Interviewer: The target is the DUF2867 domain-containing protein from Actinomycetes, and its site shows a single tryptophan, on a helix among apolar neighbors. Here are the two chains we start from.
Target sequence: MRAWTLGAMRPASRLDLFIPKWDMREVHRLRVDAPRDRVMAAVSEVTWGEARVARLLPLLIRNRLPGGEPIIDTFGGLAGALDKQADEFVFGAIDPLTDDAPTVKGLTAVDYRSFAEPGHAKIAFNFRYDRGVLSTETRIAVTDGRSRLKFRVYWALIRFGSGLTRLSMLYAIRRRVLRGG
Starting binder: MSKLLTAYFILNWSQFFFMDEFKKYLDEYGEDDPDSPAVKLARWLYDILAGFFRRFLRRVREAEQ

The two are predicted to dock like this:
């Protein structure tokens, strides 16, 4: 008789708890050879001033995002913090895709997963550290077919810029970790 | 501009790049040949990008109340 299986498999990411089925997905990865707790502390502490993408957008300097502001705190304002674990932080937003769709406020993490009102995009993303790899994954589920094509077109237009921004954040986190920062 | 709006620009800078390029194209060619496939496509793409930006702004304003 096999000794009891203690659940040899775990969810690959806690994003499965919020968007288990998606229309669009993107992942960026970077190796960071450091203890998990140092890496995840750096995820919490990294600032906009440390991300090269913010320094390459001079139009935004005049409106000043404080260079010392942690990027994660800004994500809490742009989206909601859905989950925080020792190895993974998850954020999510629900955005209206039509002018008649209402703005969604005050969702719990449980209500986020079940949300299905038409005319919305459910957007969730994480920062995760697993066995030497720091990653950020974005998942998007559109709640009806009317808006799905328009959102796929939108995503196609912005994904490279978004990807460069995400990579800039991962590199800033790594620099912070490796310099003790 | 608020911190949230500035962060949105940084995170979605390519959205604003394309909005500006499509608007320039429409300003230059949109009235001369409004039925061309290129003008129709540029209008459609611009409207998608601008619409999503408008709806983001609505969400941010309501969240800050």

Designer: That tryptophan is W48 of the target. In the starting model, the binder's first helix lays I10 and L11 against it, while W13 reaches target L57, G161 and L164. The second helix crosses a target loop, where binder R54 and R55 pair with D99 and R58 and R59 hydrogen-bond nearby. Nothing here is measured: the structures, the contacts and every verdict on a swap are computed.

Interviewer: The first candidate carries F9Y and F18L, both on the binder's first helix. What do they do?

Designer: The modelled interface improves, so both swaps join the template. F18 rests on target L157, and L18 keeps that contact. Position 9 has only a marginal touch on L57 before and after. Elsewhere, F56 gains D95 and L97, while W13 loses its hydrogen bond to the backbone of G161. The contacts don't clearly explain the gain.

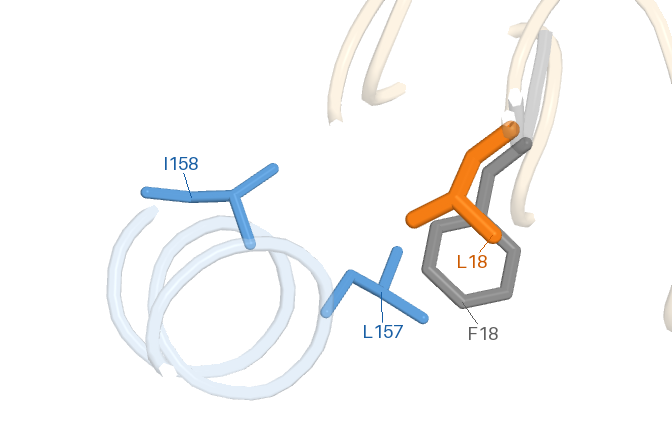
Binder swap F18L beside target L157 and I158, with the old side chain in gray, the new one in orange and the target's residues in blue. Throughout, dashed lines are the polar contacts of just the one model drawn; the text follows the consensus of the predictions, so the two can differ.

Interviewer: Next come Y8G on the first helix, and F52M and R55Y on the second. How does this candidate fare?

Designer: Predicted affinity falls, and the template stays as it is. R55 has a salt bridge with target D99 and a hydrogen bond to the backbone of L97. Y55 still hydrogen-bonds to D99 but carries no charge to pair with that acid, which may be part of the cost. M52 keeps all of F52's contacts, Y8 has little to lose at L78, and neighboring F56 lets go of D95, L97 and Y154. The three swaps arrive together, so none can be blamed alone.

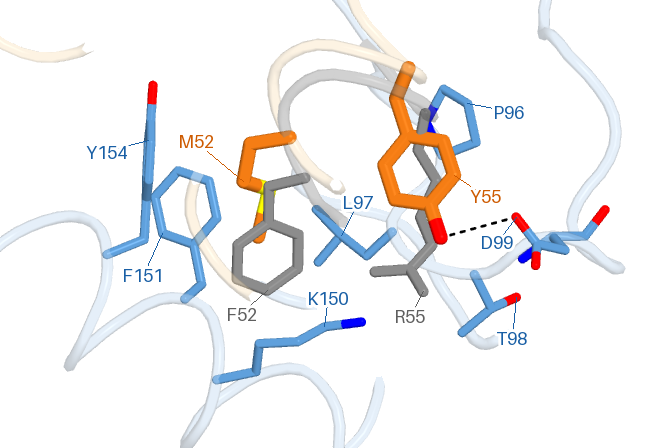
Binder swaps R55Y and F52M near target P96, L97, T98, D99, K150, F151 and Y154.

Interviewer: What about K3H, F56M and V60Q?

Designer: This combination is expected to hurt, and it is set aside. K3, near the start of the first helix, pairs with target E69 and lies on P66; H3 only grazes both. On the second helix, F56 touches D95, L97 and Y154, whereas M56 holds nothing steadily. Q60 keeps V60's contact with L78 and adds a hydrogen bond to its backbone. That gain doesn't make up for the rest, perhaps because a charge pair and an aromatic contact both go.

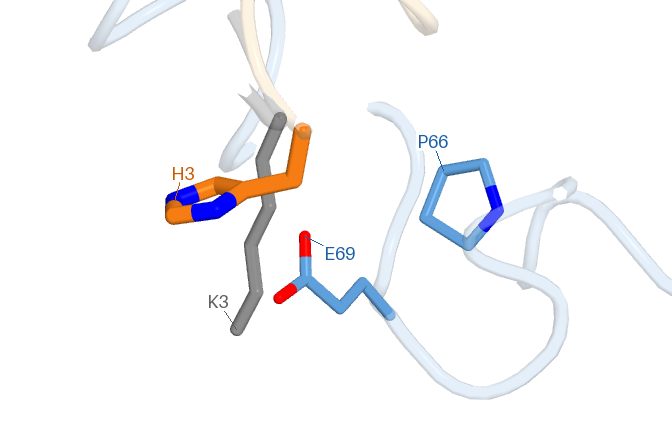
Binder swap K3H beside target P66 and E69.

Interviewer: Now S14F on the first helix, with W44Y and L45F at the start of the second?

Designer: The predicted effect is positive, and all three swaps enter the template. S14 is small and meets only target G161; F14 reaches I158, F160 and G161. F45 keeps L157 and adds V153, while Y44 has a weaker hold on V153 than W44 does. A likely reason is the extra apolar surface that the two phenylalanines offer an apolar patch, though no candidate tests them separately.

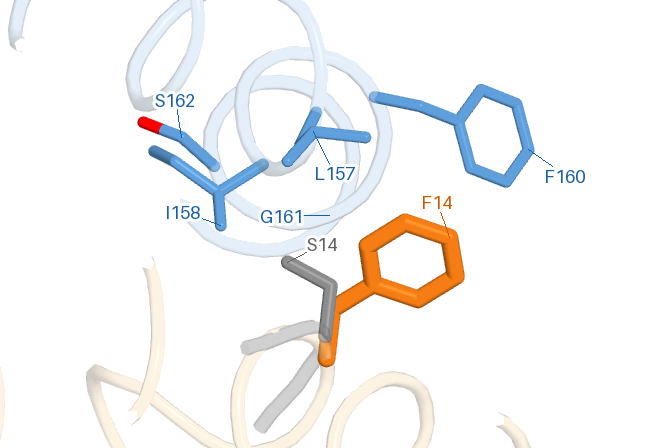
Binder swap S14F facing target L157, I158, F160, G161 and S162.

Interviewer: The next candidate has four swaps: L11N, Q15L, L49V and E62M. Where does that lead?

Designer: The modelled interface deteriorates badly, so the template is unchanged. N11 keeps W48 but drops F75. L15 loses the hydrogen bond to Y154 that Q15 makes, and the smaller V49 has only a light touch on Y154 and L157. At the far end of the second helix, M62 loses E62's hydrogen bond to T103, although its own backbone still bonds to K105. The pattern suggests polarity in the wrong places: a polar group set against apolar residues, and apolar side chains where hydrogen bonds are made.

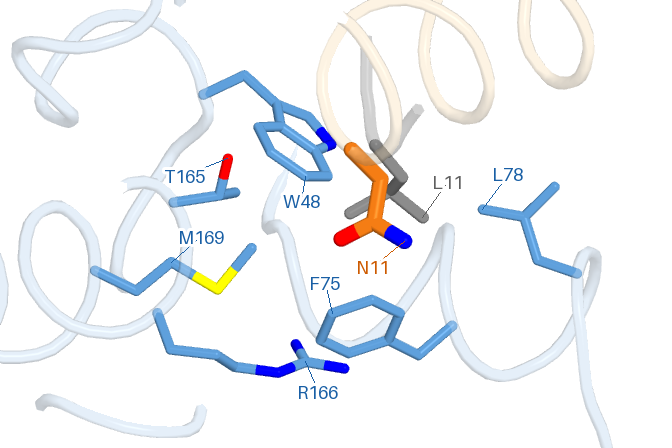
Binder swap L11N near target W48, F75, L78, T165, R166 and M169.

Interviewer: And L4E with W13P, both on the first helix?

Designer: Predicted affinity drops sharply, and neither swap is kept. W13 spans target V53, L56, G161 and L164 and hydrogen-bonds to T165. P13 touches just L57 and G161, with no such bond. E4 keeps L78 but loses G77. Proline also fits poorly inside a helix, so the damage may go beyond the lost contacts, but L4E could contribute as well.

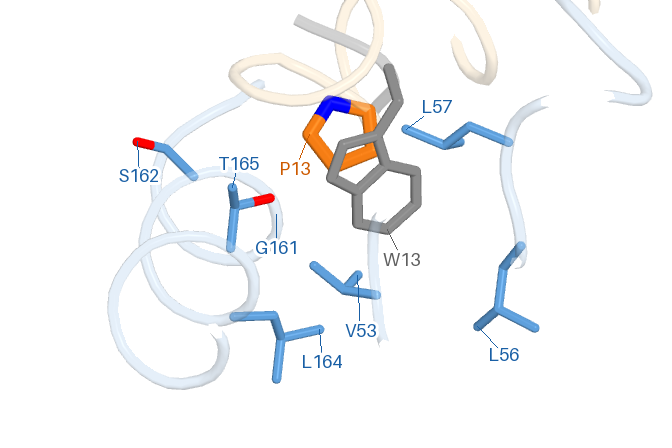
Binder swap W13P among target V53, L56, L57, G161, S162, L164 and T165.

Interviewer: Next are T6I, Y9R and I10L on the first helix, plus F52M, now in different company. Better or worse?

Designer: The modelled interface improves, and this candidate becomes the template. I6 trades R64 and L65 for P66. R9 settles on I61, where Y9 has no lasting contact. L10 keeps W48, L57 and L65 and adds P66. M52 gives up K150 and F151 but holds L97 and Y154, and F56 loses several neighbors. The gains on the first helix may outweigh those losses. F52M sits in a losing candidate earlier and a winning one here, so its own effect stays open.

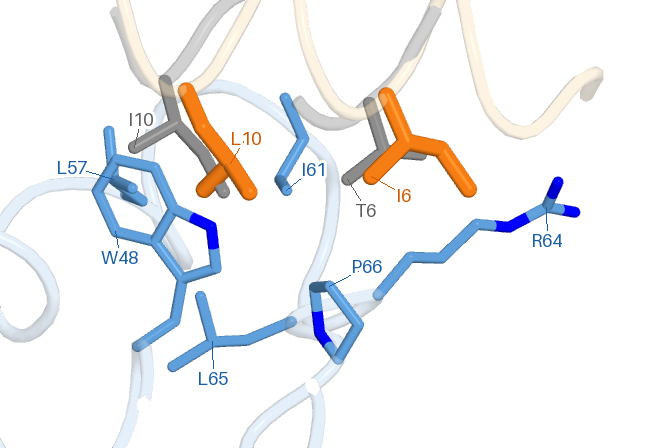
Binder swaps I10L and T6I around target W48, L57, I61, R64, L65 and P66.

Interviewer: What happens with F14K and I48L?

Designer: They are expected to hurt, and by a wide margin, so the template stands. F14 covers I158, F160 and G161; K14 keeps only G161. L48 holds V153 and Y154 and even gains K150. The likelier problem is therefore a charged lysine in an apolar patch, though the two swaps are not separated.

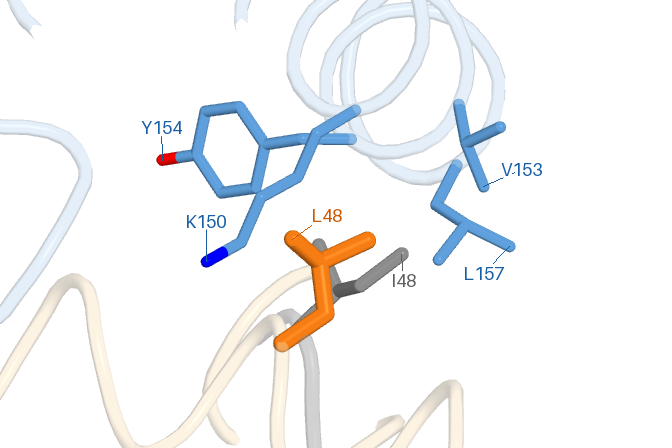
Binder swap I48L beside target K150, V153, Y154 and L157.

Interviewer: Then two arginines on the second helix change together, R58V and R59M?

Designer: The predicted effect is strongly negative: the model no longer places this binder on the target with any confidence, and the template stays. R58 hydrogen-bonds to the backbones of D99 and A101 and to T103. R59 does the same with the backbones of G77 and L78. Valine and methionine side chains cannot form those bonds, which probably matters here.

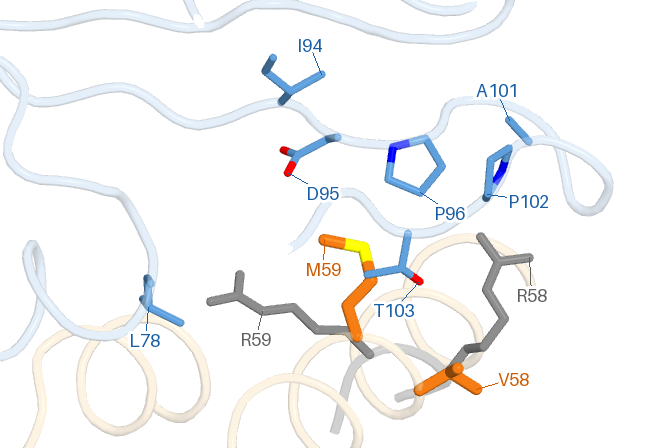
Binder swaps R58V and R59M, laid onto the earlier design's pose, near target L78, I94, D95, P96, A101, P102 and T103.

Interviewer: R58 changes again, this time to glutamine, so R58Q with M52Y. Does a polar replacement serve?

Designer: Not in this pairing: predicted affinity falls steeply, and the template is kept. Q58 can hydrogen-bond in principle, yet in the model it merely brushes T103, and all of R58's bonds are gone. Y52 keeps L97 and Y154 and gains F151. R59 picks up a salt bridge with D95 but loses its bond to the backbone of G77. Glutamine is shorter than arginine and uncharged, which may be why it falls short.

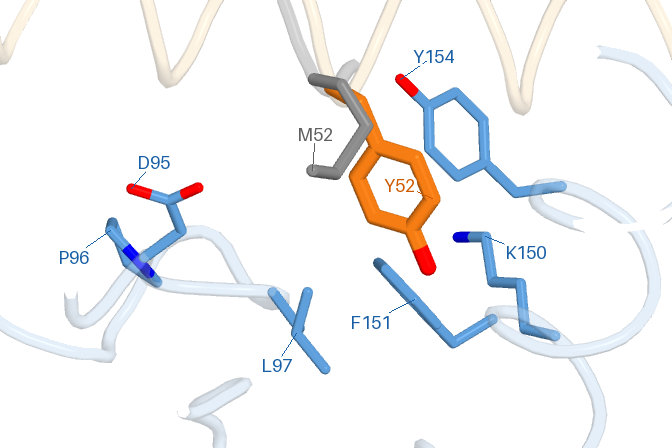
Binder swap M52Y near target D95, P96, L97, K150, F151 and Y154.

Interviewer: What do two phenylalanines do, in L11F and W13F?

Designer: The modelled interface deteriorates, so the template keeps L11 and W13. F11 gives up W48, T74 and L78, retaining F75 and adding T165. F13 still covers much of W13's apolar ground, including V53, L60, G161 and L164, but phenylalanine has no polar group to hydrogen-bond with T165. That missing bond may count, along with the weaker cover at position 11.

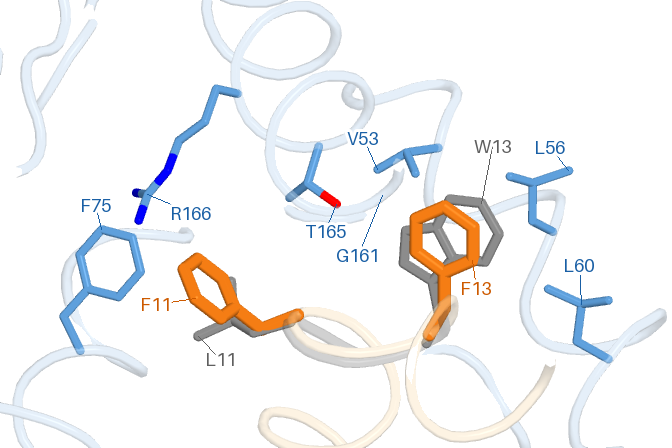
Binder swaps W13F and L11F among target V53, L56, L60, F75, G161, T165 and R166.

Interviewer: L10I returns position 10 to its starting residue, alongside Y44F and M52Q. What follows?

Designer: Predicted affinity falls, and the swaps are dropped. I10 loses L65, F44 has a looser contact with V153 than Y44, and Q52 lets go of L97 while keeping Y154. Each change costs a little apolar contact, which fits the result without showing which one matters most.

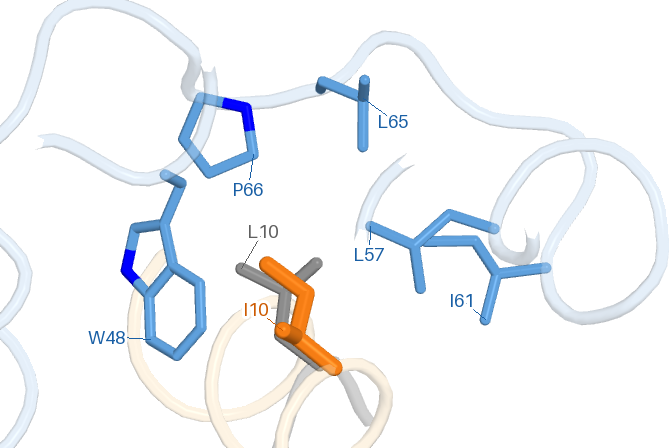
Binder swap L10I facing target W48, L57, I61, L65 and P66.

Interviewer: L11D puts an acid near the tryptophan, and F22L comes with it. Is that costly?

Designer: Overall, the prediction barely moves, and the template is retained. D11 loses T74, F75 and L78 but keeps W48 and forms a salt bridge with target R166. L22 loses F22's contact with L157. The new charge pair may offset the lost apolar contact.

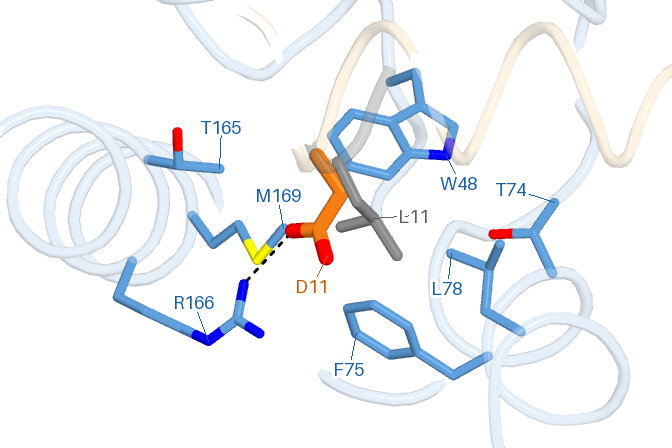
Binder swap L11D near target W48, T74, F75, L78, T165, R166 and M169.

Interviewer: Four more swaps come together: R9Q, I48A, L49M and R54K.

Designer: The modelled interface is much worse, and the template remains. K54 preserves the salt bridge with D99, and M49 keeps Y154 and L157 while adding I158. Q9 exchanges I61 for a hydrogen bond to N63. The clearest loss is at position 48, where the small alanine scarcely meets K150 and Y154 and misses V153, so lost apolar bulk is a plausible reason.

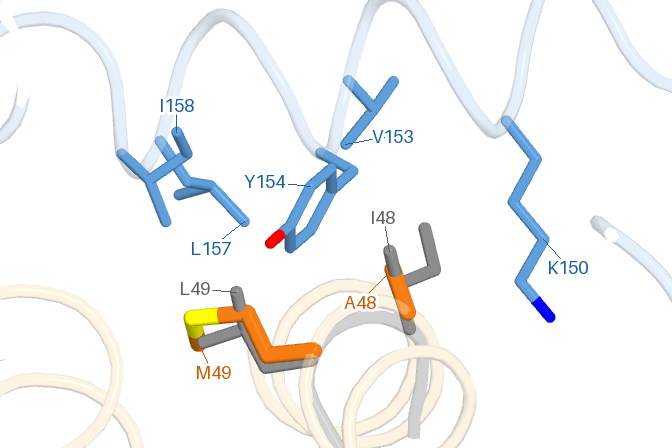
Binder swaps L49M and I48A beside target K150, V153, Y154, L157 and I158.

Interviewer: And I6E, F22H and R59L?

Designer: The predicted effect is severely negative, again with no trustworthy placement on the target, so the template holds. In the template, I6 sits on P66, F22 on L157, and R59 bonds to the backbones of G77 and L78. Leucine's side chain cannot make R59's hydrogen bonds, which may contribute, but the three swaps are not told apart.

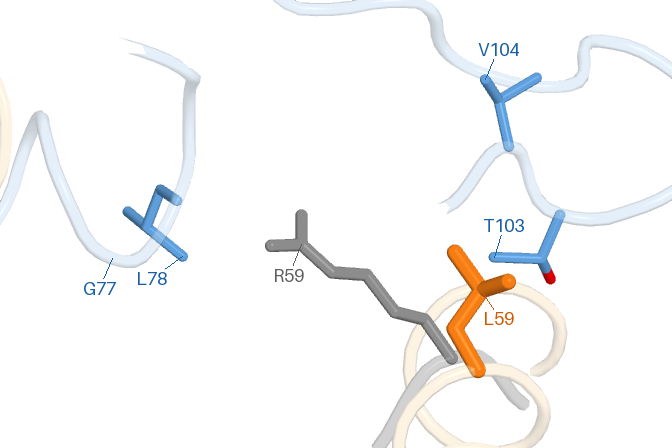
Binder swap R59L, laid onto the earlier design's pose, near target G77, L78, T103 and V104.

Interviewer: So which design stands at the end?

Designer: The candidate that brings in T6I, Y9R, I10L and F52M, on top of the earlier F18L, S14F, W44Y and L45F. It is predicted to be far better than the starting binder.
Final binder: MSKLLIAYRLLNWFQFFLMDEFKKYLDEYGEDDPDSPAVKLARYFYDILAGMFRRFLRRVREAEQ

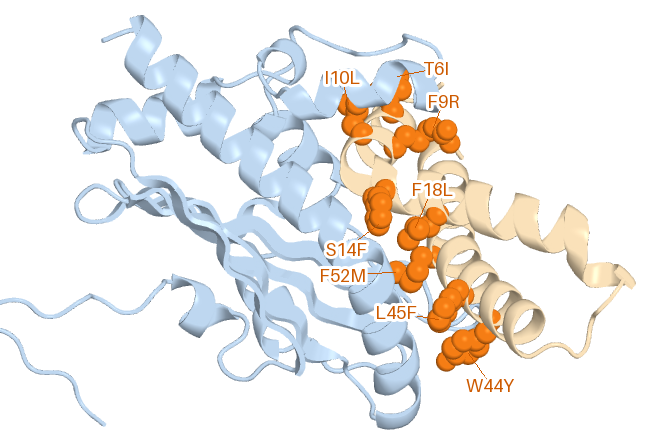
The whole final complex, with the target in pale blue, the binder in pale orange and the side chains that differ from the start as orange spheres.

Interviewer: What does this target want from a binder?

Designer: The predictions favor two kinds of surface. The first helix needs apolar side chains: I6 and L10 around P66 and W48, W13 across V53, L57 and L164 with its bond to T165, and F14 over I158 and F160. Lysine at 14, and proline or phenylalanine at 13, appear only in losing candidates. Position 11 is more forgiving: leucine is the safe choice, yet aspartate, facing R166, comes out about even in its one trial.

On the second helix, I48 and L49 supply apolar bulk against V153, Y154 and L157, and shrinking them coincides with large predicted losses. Position 52 is less settled, though methionine is the residue the final design keeps. Toward the loop, the predictions favor long, positively charged side chains that can also hydrogen-bond: R55 for D99 and the backbone of L97, R58 for T103 and the backbones around it, R59 for the backbones of G77 and L78. Every replacement tried at those three positions sits in a losing candidate. R54 may tolerate lysine, which keeps the salt bridge, but its only trial fails in mixed company.

What to avoid, then, is charge on the apolar patch without a partner, and apolar side chains where the arginines bond. Because the swaps always travel in groups, these are leanings rather than proofs for any single residue.